The target was the manganese transport regulator from Bacillota.

Target sequence: MNSDDFYTVRGYEILEKENKPLTHSMEDYLEMIYRKSLEGGYTRINILAESLNVQPPSATKMVQKLTKLGFIKYKKYGIIQLTEKGENMGAFLLNRHRIIESFFKIIGVEEDLLVNIELMEHNITKDALDKIQRLNNFFKDNADIKESFSKYMKNK

Starting minibinder sequence: GMSKPVREYEDKVQEQEKDVAEHEKNGKVSPEEGDLPAGYLGDIISVLDAFAKAAKDPKEKKQYEELAKRAKEALERLKKFRASQ

Predicted starting complex, target first:
């Protein structure tokens, strides 16, 4: 199992164990916090609210929920840090986003790319995501086939 | 009394006022801390200003404004201390 497969399996295991799915909003917050951690930076309520285009009161309430659920903790000076559970979920969410993004790029979706990713990523099942990842890898490993597919798409 | 968000931010402001006072007494800022204390006070101020703007209850609005003033004063104390280092 490669690292992408590990994160995909781990993320769905966490969702199953919660007995209650994360809301789309909770997923967006966790993914954003994880993205910030990869950049070597930190985040706080105001930074997170700005990045997600929400008001600080909404971000405060959501961060409290994620803390209670065990996904994040506070560090000194208000730094929001992921727990191990939060890192695993955040990695899964970002990986899921990348798989869907790559798929849409391969099939030539350019307009509203981010909107389409957002619409799909919160609702895709484990098996469908796995199959999309396999399709992405097939094109990555077979450049001549990818080129043929691209020509087919352009010819209508 | 105070709503839960007001109490939480009063605790944060008070904690940072104490942190600034400790910096002033100890006479240095560690390299590891860098700008983190000033950054946090800035974030607290921004959140408090947003809470005050959104508040529907005039009492709650005034509470957020008073907390923001205290946080701004703490930030200015910290900046003055750092400028003297």
């Amino acid at each position: 199992m490669n690292s992408d497969d590990f994160y995909t399996v781990r993320g769905y295991e966490i969702l199953e164990k919660e007995n209650k799915p994360l809301t789309h909003s909770m997923e967006d917050y966790l993914e954003m916090i994880y993205r910030k951690s990869l950049e070597g930076g930190y985040t706080r309520i105001n930074i997170l609210a700005e990045s997600l285009n929400v008001q600080p009161p909404s971000a405060t309430k959501m961060v409290q929920k994620l803390t209670k659920l065990g996904f994040i903790k506070y560090k000194k000076y208000g730094i929001i840090q992921l727990t191990e559970k939060g890192e695993n979920m955040g990695a899964f969410l970002l990986n899921r986003h990348r798989i869907i993004e790559s798929f849409f790029k391969i099939i030539g979706v350019e307009e509203d790319l981010l909107v389409n990713i957002e619409l799909m990523e919160h609702n895709i099942t484990k098996d469908a995501l796995d199959k999309i990842q396999r399709l992405n890898n097939f094109f990555k490993d077979n450049a001549d086939i990818k080129e043929s597919f691209s020509k087919y798409m352009k010819n209508k | 009394g105070m709503s839960k968000p007001v109490r939480e931010y009063e605790d944060k402001v008070q904690e940072q006022e104490k942190d600034v006072a400790e910096h002033e007494k100890n006479g240095k800022v560690s390299p590891e801390e860098g700008d983190l204390p000033a950054g946090y006070l800035g974030d607290i101020i921004s959140v408090l200003d947003a809470f005050a703007k959104a508040a529907k209850d005039p009492k709650e609005k005034k509470q957020y404004e008073e907390l923001a003033k205290r946080a701004k004063e703490a930030l200015e104390r910290l900046k003055k201390f750092r400028a003297s280092q």

All structures and effects on binding described here were computed, and none was measured.

The first round made the substitution D19->E in helix 1 of the binder, where the aspartate lay against the target's Y77 and hydrogen-bonded to it. Binding was expected to stay about the same. The longer glutamate kept the hydrogen bond and reached the target's K76 for a salt bridge, but gave up the packing, so gain and loss may have cancelled. The starting design remained the parent sequence.

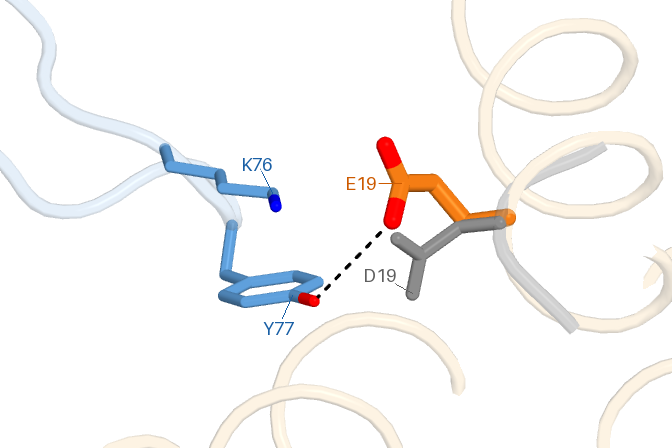
D19->E beside target residues K76 and Y77, with the old side chain in gray, the new one in orange and the target's residues in blue. Each close-up shows one of several predicted models, with close polar atoms joined by dashes; the text follows the consensus of the predictions, so the two can differ.

Round 2 tested D43->L in helix 2, replacing an aspartate that rested against the target's R44 and N46. This was expected to hurt binding, and the variant could not be placed on the target with confidence. Leucine has neither charge nor hydrogen-bonding groups, which probably made it a poor partner for these polar residues.

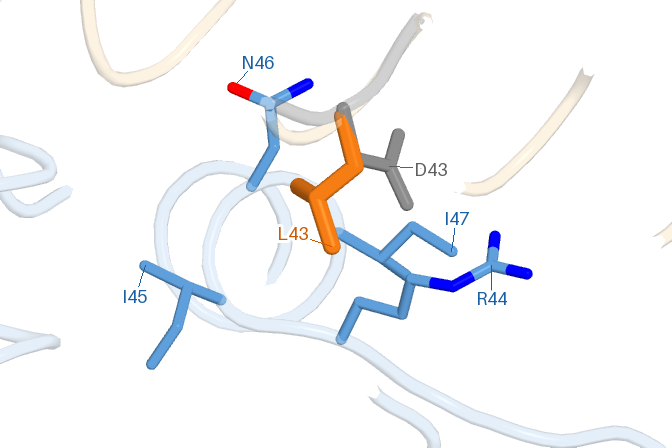
D43->L overlaid on the parent's pose, with target residues R44, I45, N46 and I47.

In round 3, H23->D replaced a helix 1 histidine that only grazed the target's Y77. The substitution was expected to hurt, and it yielded no reliable model of the complex. So marginal an original contact did little to explain the loss.

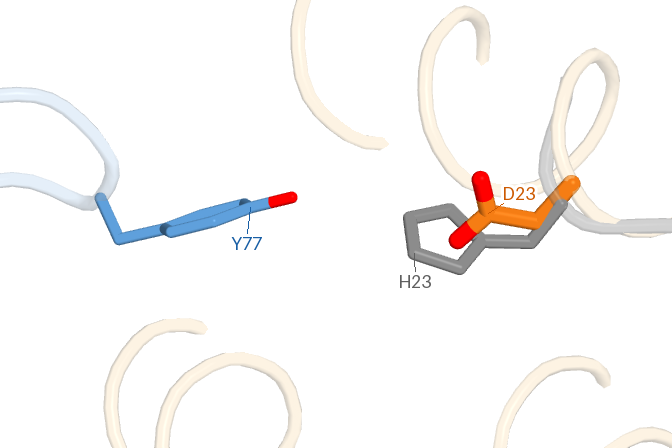
H23->D overlaid on the parent's pose, near the target's Y77.

Round 4 returned to the aspartate beside the target's R44 and N46 with D43->R. Reversing the charge was expected to hurt greatly. The binding arrangement became uncertain, plausibly because a long, positive side chain now faced the target's own arginine.

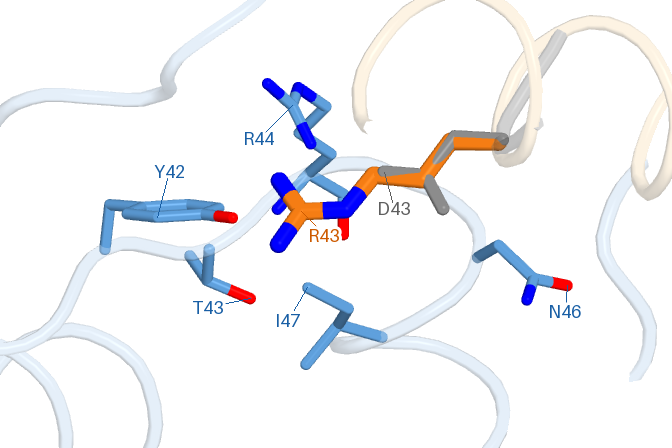
D43->R overlaid on the parent's pose, among target residues Y42, T43, R44, N46 and I47.

Y40->E, in round 5, removed a helix 2 tyrosine that lay across the target's R44, Y77 and G78. It was expected to hurt, and no dependable pose emerged. Although its charge might have complemented the arginine, glutamate probably could not replace the broad surface of an aromatic ring.

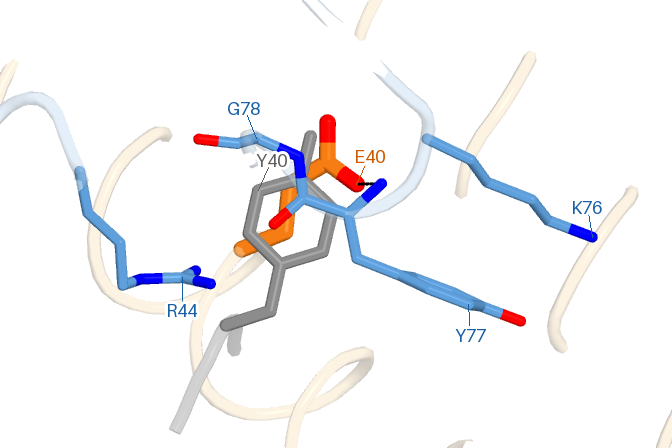
Y40->E with the target's R44, K76, Y77 and G78.

Round 6 used E8->D to shorten a helix 1 side chain that hydrogen-bonded to the target's Q64. Little change in binding was expected. The aspartate scarcely reached Q64, and the binder's F51 lost contact with the target's T60, suggesting that neither interaction was essential.

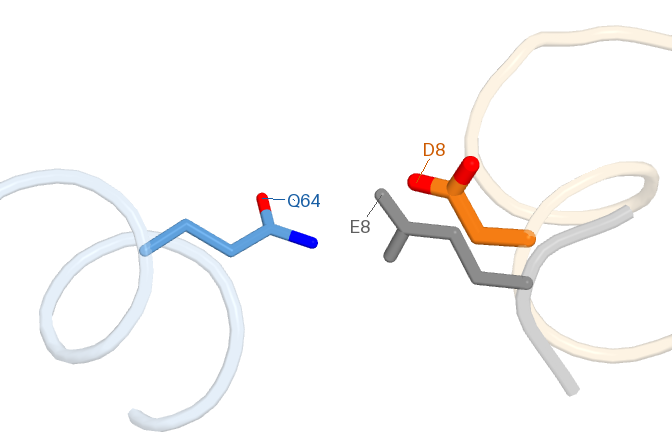
E8->D next to the target's Q64.

The substitution in round 7 was L36->I. This helix 2 leucine nestled against the target's Y42, Y77 and I79, while its backbone hydrogen-bonded to the target's R44. Isoleucine was expected to hurt, and its placement was unresolved. The residues are equally large and similarly hydrophobic, so branching closer to the backbone probably spoiled the fit.

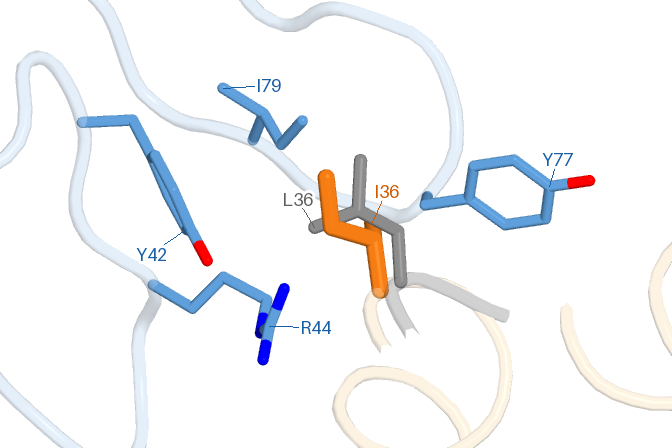
L36->I among target residues Y42, R44, Y77 and I79.

Round 8 made Y40->R at the tyrosine covering the target's R44, Y77 and G78. This was expected to hurt severely, and the modelled complex was unreliable. As with glutamate, loss of the ring was a likely cause, here perhaps compounded by repulsion from the target's R44 and K76.

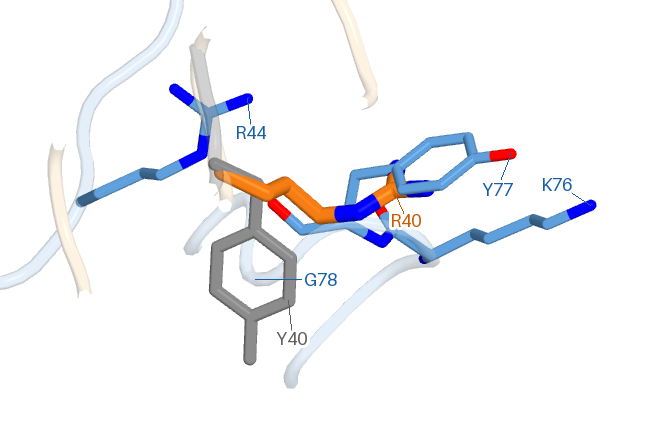
Y40->R overlaid on the parent's pose, with the target's R44, K76, Y77 and G78.

In round 9, G42->Q added a side chain at a helix 2 position with no persistent contact with the target. It was expected to help, and the variant became the parent sequence. The glutamine made no lasting contact either, and the binder's L36 stopped touching the target's I79, so the contacts did not explain the gain. Replacing flexible glycine may have steadied the helix.

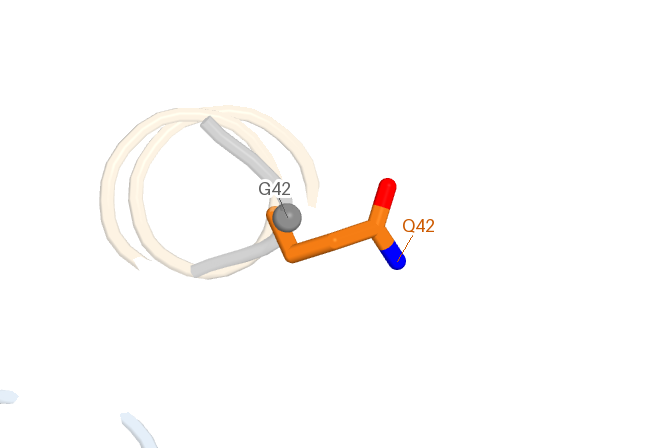
G42->Q, with no target residue near enough to be drawn.

Round 10 introduced A50->N in helix 2, where the alanine sat against the target's P56. Asparagine was expected to hurt substantially. It touched both P56 and P57 of the target, while the binder's L36 regained I79 and its S46 hydrogen-bonded to the target's N46. However, the binder's Y40 and V47 parted from the target's R44 and I45, respectively. A larger, polar side chain against the nonpolar proline rings may have shifted the helix.

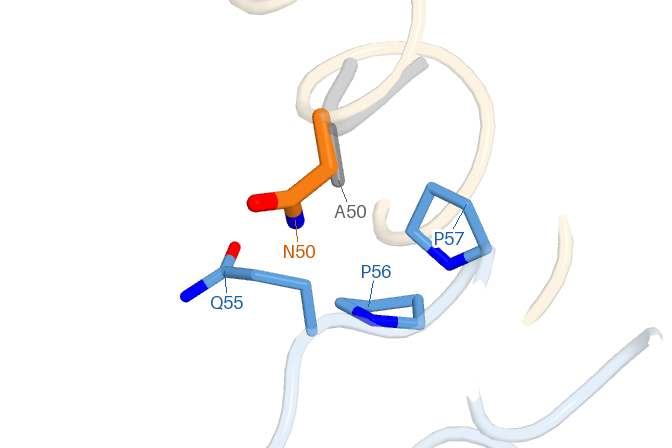
A50->N facing target residues Q55, P56 and P57.

Round 11 applied L36->I to the new parent, whose leucine contacted the target's Y42 and Y77 and made the backbone hydrogen bond to R44. This time it was expected to hurt greatly. Isoleucine retained that bond and the contact with Y77 but lost Y42, supporting the inference that this site depended on leucine's shape.

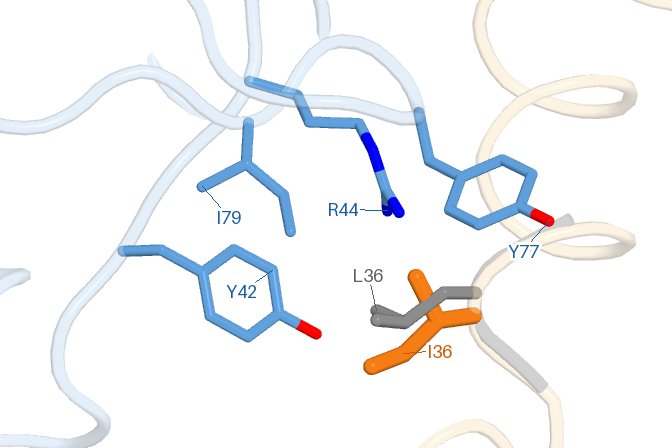
L36->I in the G42->Q background, with the target's Y42, R44, Y77 and I79.

D43->E, in round 12, lengthened the acid that leaned on the target's R44 and hydrogen-bonded to the backbone of its N46. The expected effect was negligible, and the parent was retained. Glutamate lay along the target's R44, I45 and N46 and bonded to the backbone of the latter two. The binder's Y9 and L36 picked up the target's T60 and I79, while its V47 lost I45. Alongside the leucine and arginine results, this suggested that negative charge mattered more here than exact length.

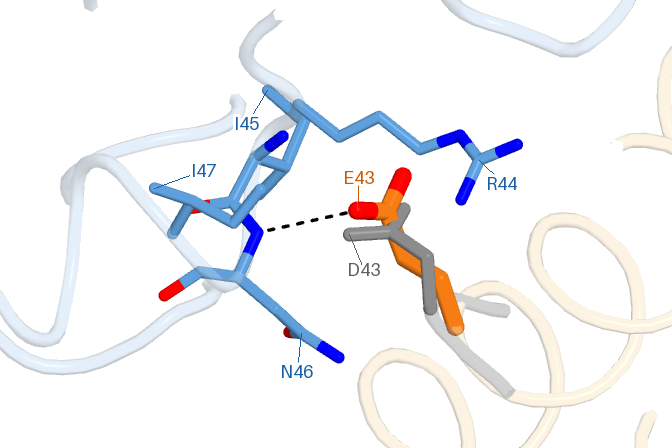
D43->E alongside target residues R44, I45, N46 and I47.

Round 13 made F51->Y, adding a hydroxyl to a helix 2 ring that rested on the target's P57 and T60. The substitution was expected to help greatly and was carried into the parent sequence. Tyrosine kept only the P57 contact, but other interactions changed. The binder's D43 formed a salt bridge with the target's R44, the backbone of its Q42 bonded to the target's N46, and its L36 recovered I79. The binder's K4 also moved away from the target's like-charged K68. In exchange, the binder lost the salt bridge from E33 to the target's K76 and the backbone bond from L36 to the target's R44. The gain may therefore have come from a small reseating of the binder, since no hydrogen bond from the hydroxyl to the target was seen.

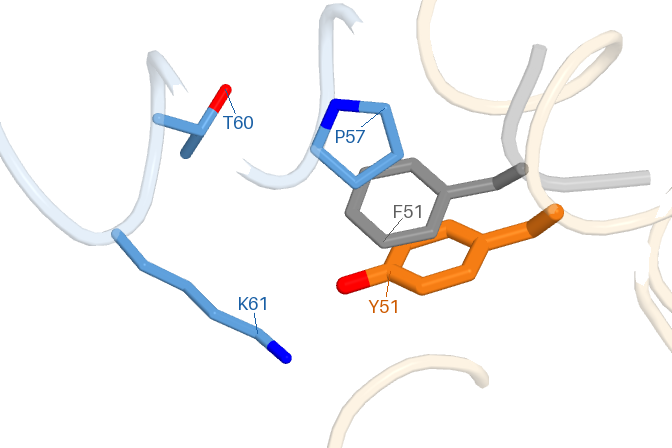
F51->Y near target residues P57, T60 and K61.

Round 14 repeated D19->E on this parent, where the aspartate still touched and hydrogen-bonded to the target's Y77. Here it was expected to hurt. Glutamate again kept the hydrogen bond and traded packing for a salt bridge to the target's K76. The contacts did not reveal why a previously neutral exchange had become unfavorable.

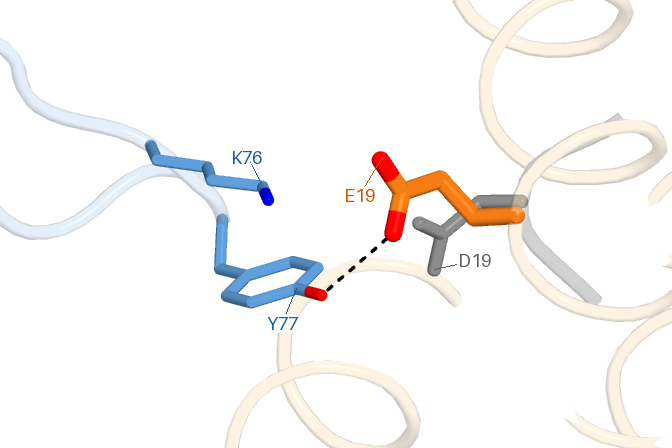
D19->E in the G42->Q/F51->Y background, beside the target's K76 and Y77.

In round 15, Y9->R replaced a helix 1 tyrosine that just brushed the target's T60. It was expected to hurt considerably. Arginine only skimmed the target's T60 and Q64. The binder's E33 and L36 regained the bonds lost in round 13, but its Q42 lost the bond to the target's N46, and its D43 and S46 slipped off the target's I45 and P56. The tyrosine may thus have helped hold helix 2 in position.

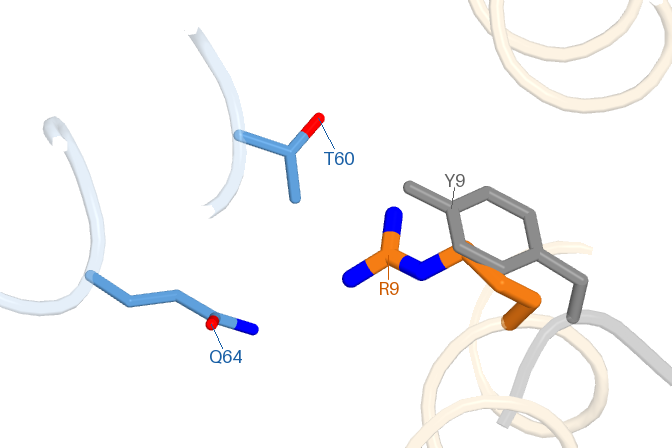
Y9->R near the target's T60 and Q64.

Round 16 tested Q42->T at the binder residue whose backbone now hydrogen-bonded to the target's N46. Threonine was expected to hurt badly. That bond survived, but the binder's G39 lost its backbone bond to the target's R44, and its D43 no longer touched I45. Like glycine, threonine favors helices less than glutamine does, so local helix stability could account for both results at this position.

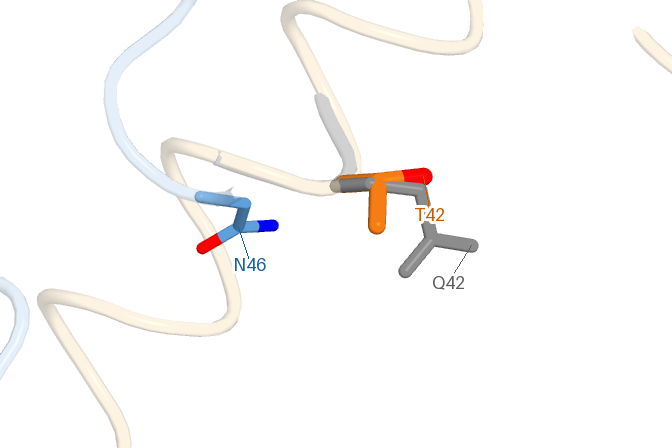
Q42->T beside the target's N46.

P37->M, in round 17, exchanged a helix 2 proline that lay against the target's Y77. No appreciable change in binding was expected, and the substitution was not adopted. Methionine made the same contact, suggesting that either nonpolar side chain could serve.

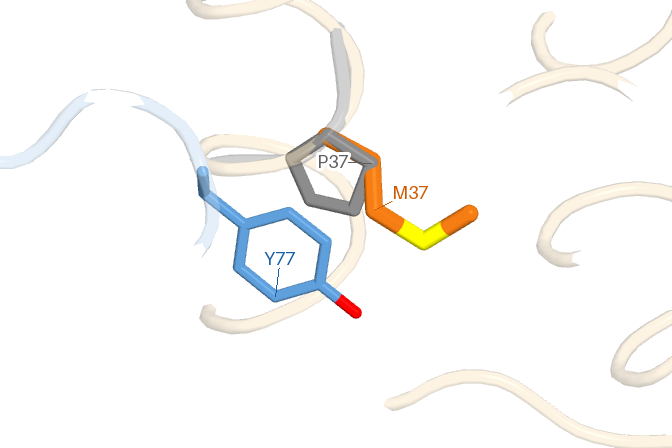
P37->M against the target's Y77.

Round 18 made A38->I at a helix 2 position with no regular contact with the target. This too was expected to leave binding much as it was. Isoleucine likewise stayed clear of the target, which probably explained the tolerance, although the binder's E33 lost its hydrogen bond to the target's Y77. The parent was kept.

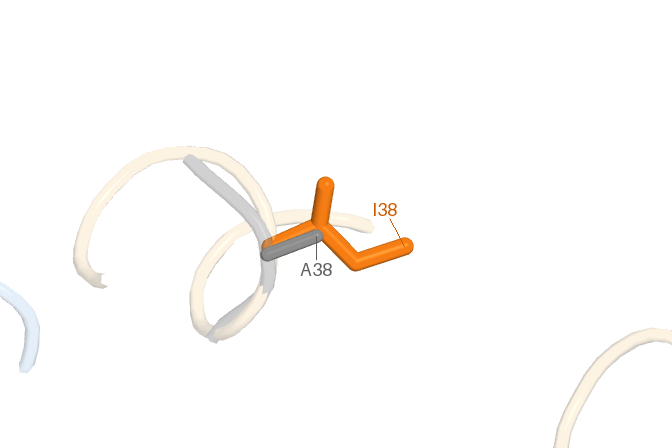
A38->I, with no target residue within drawing range.

The best design was G42->Q/F51->Y, which had a confidently modelled interface and was expected to bind far better than the starting design.

Final sequence: GMSKPVREYEDKVQEQEKDVAEHEKNGKVSPEEGDLPAGYLQDIISVLDAYAKAAKDPKEKKQYEELAKRAKEALERLKKFRASQ

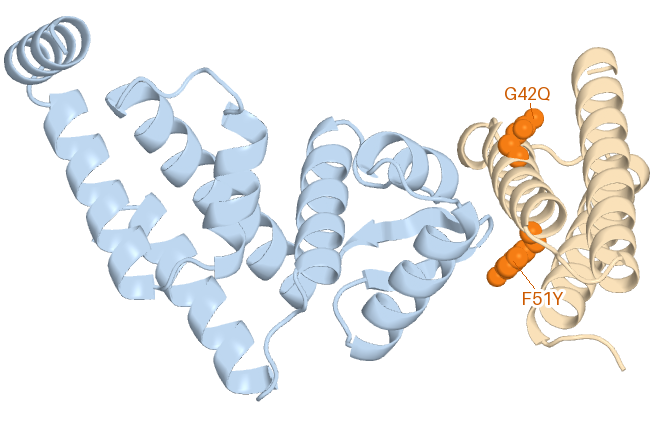
The whole final complex, with the target in pale blue, the binder in pale orange and the side chains that differ from the start as orange spheres.

Overall, the predictions favored an interface carried mainly by the binder's helix 2. Around the target's Y77, they favored leucine at binder position 36 and an aromatic ring at 40, supported by hydrogen bonds from D19 and E33, with either proline or methionine at 37. The target's R44 to N46 segment was best met by an acid at binder position 43, next to a helix-favoring residue such as glutamine at 42. Against the target's P56 and P57, the preference was for small, nonpolar alanine at binder position 50 and tyrosine at 51. The binder's Y9 and H23 were worth retaining despite their slight contacts, whereas positions 8 and 38 tolerated the substitutions tried.

The predictions argued against arginine at binder positions 9, 40 and 43, glutamate at 40, leucine at 43 and asparagine at 50. They also disfavored side chains branched near the backbone at 36 and 42, and a longer acid at 19, where an added salt bridge brought no expected gain in binding.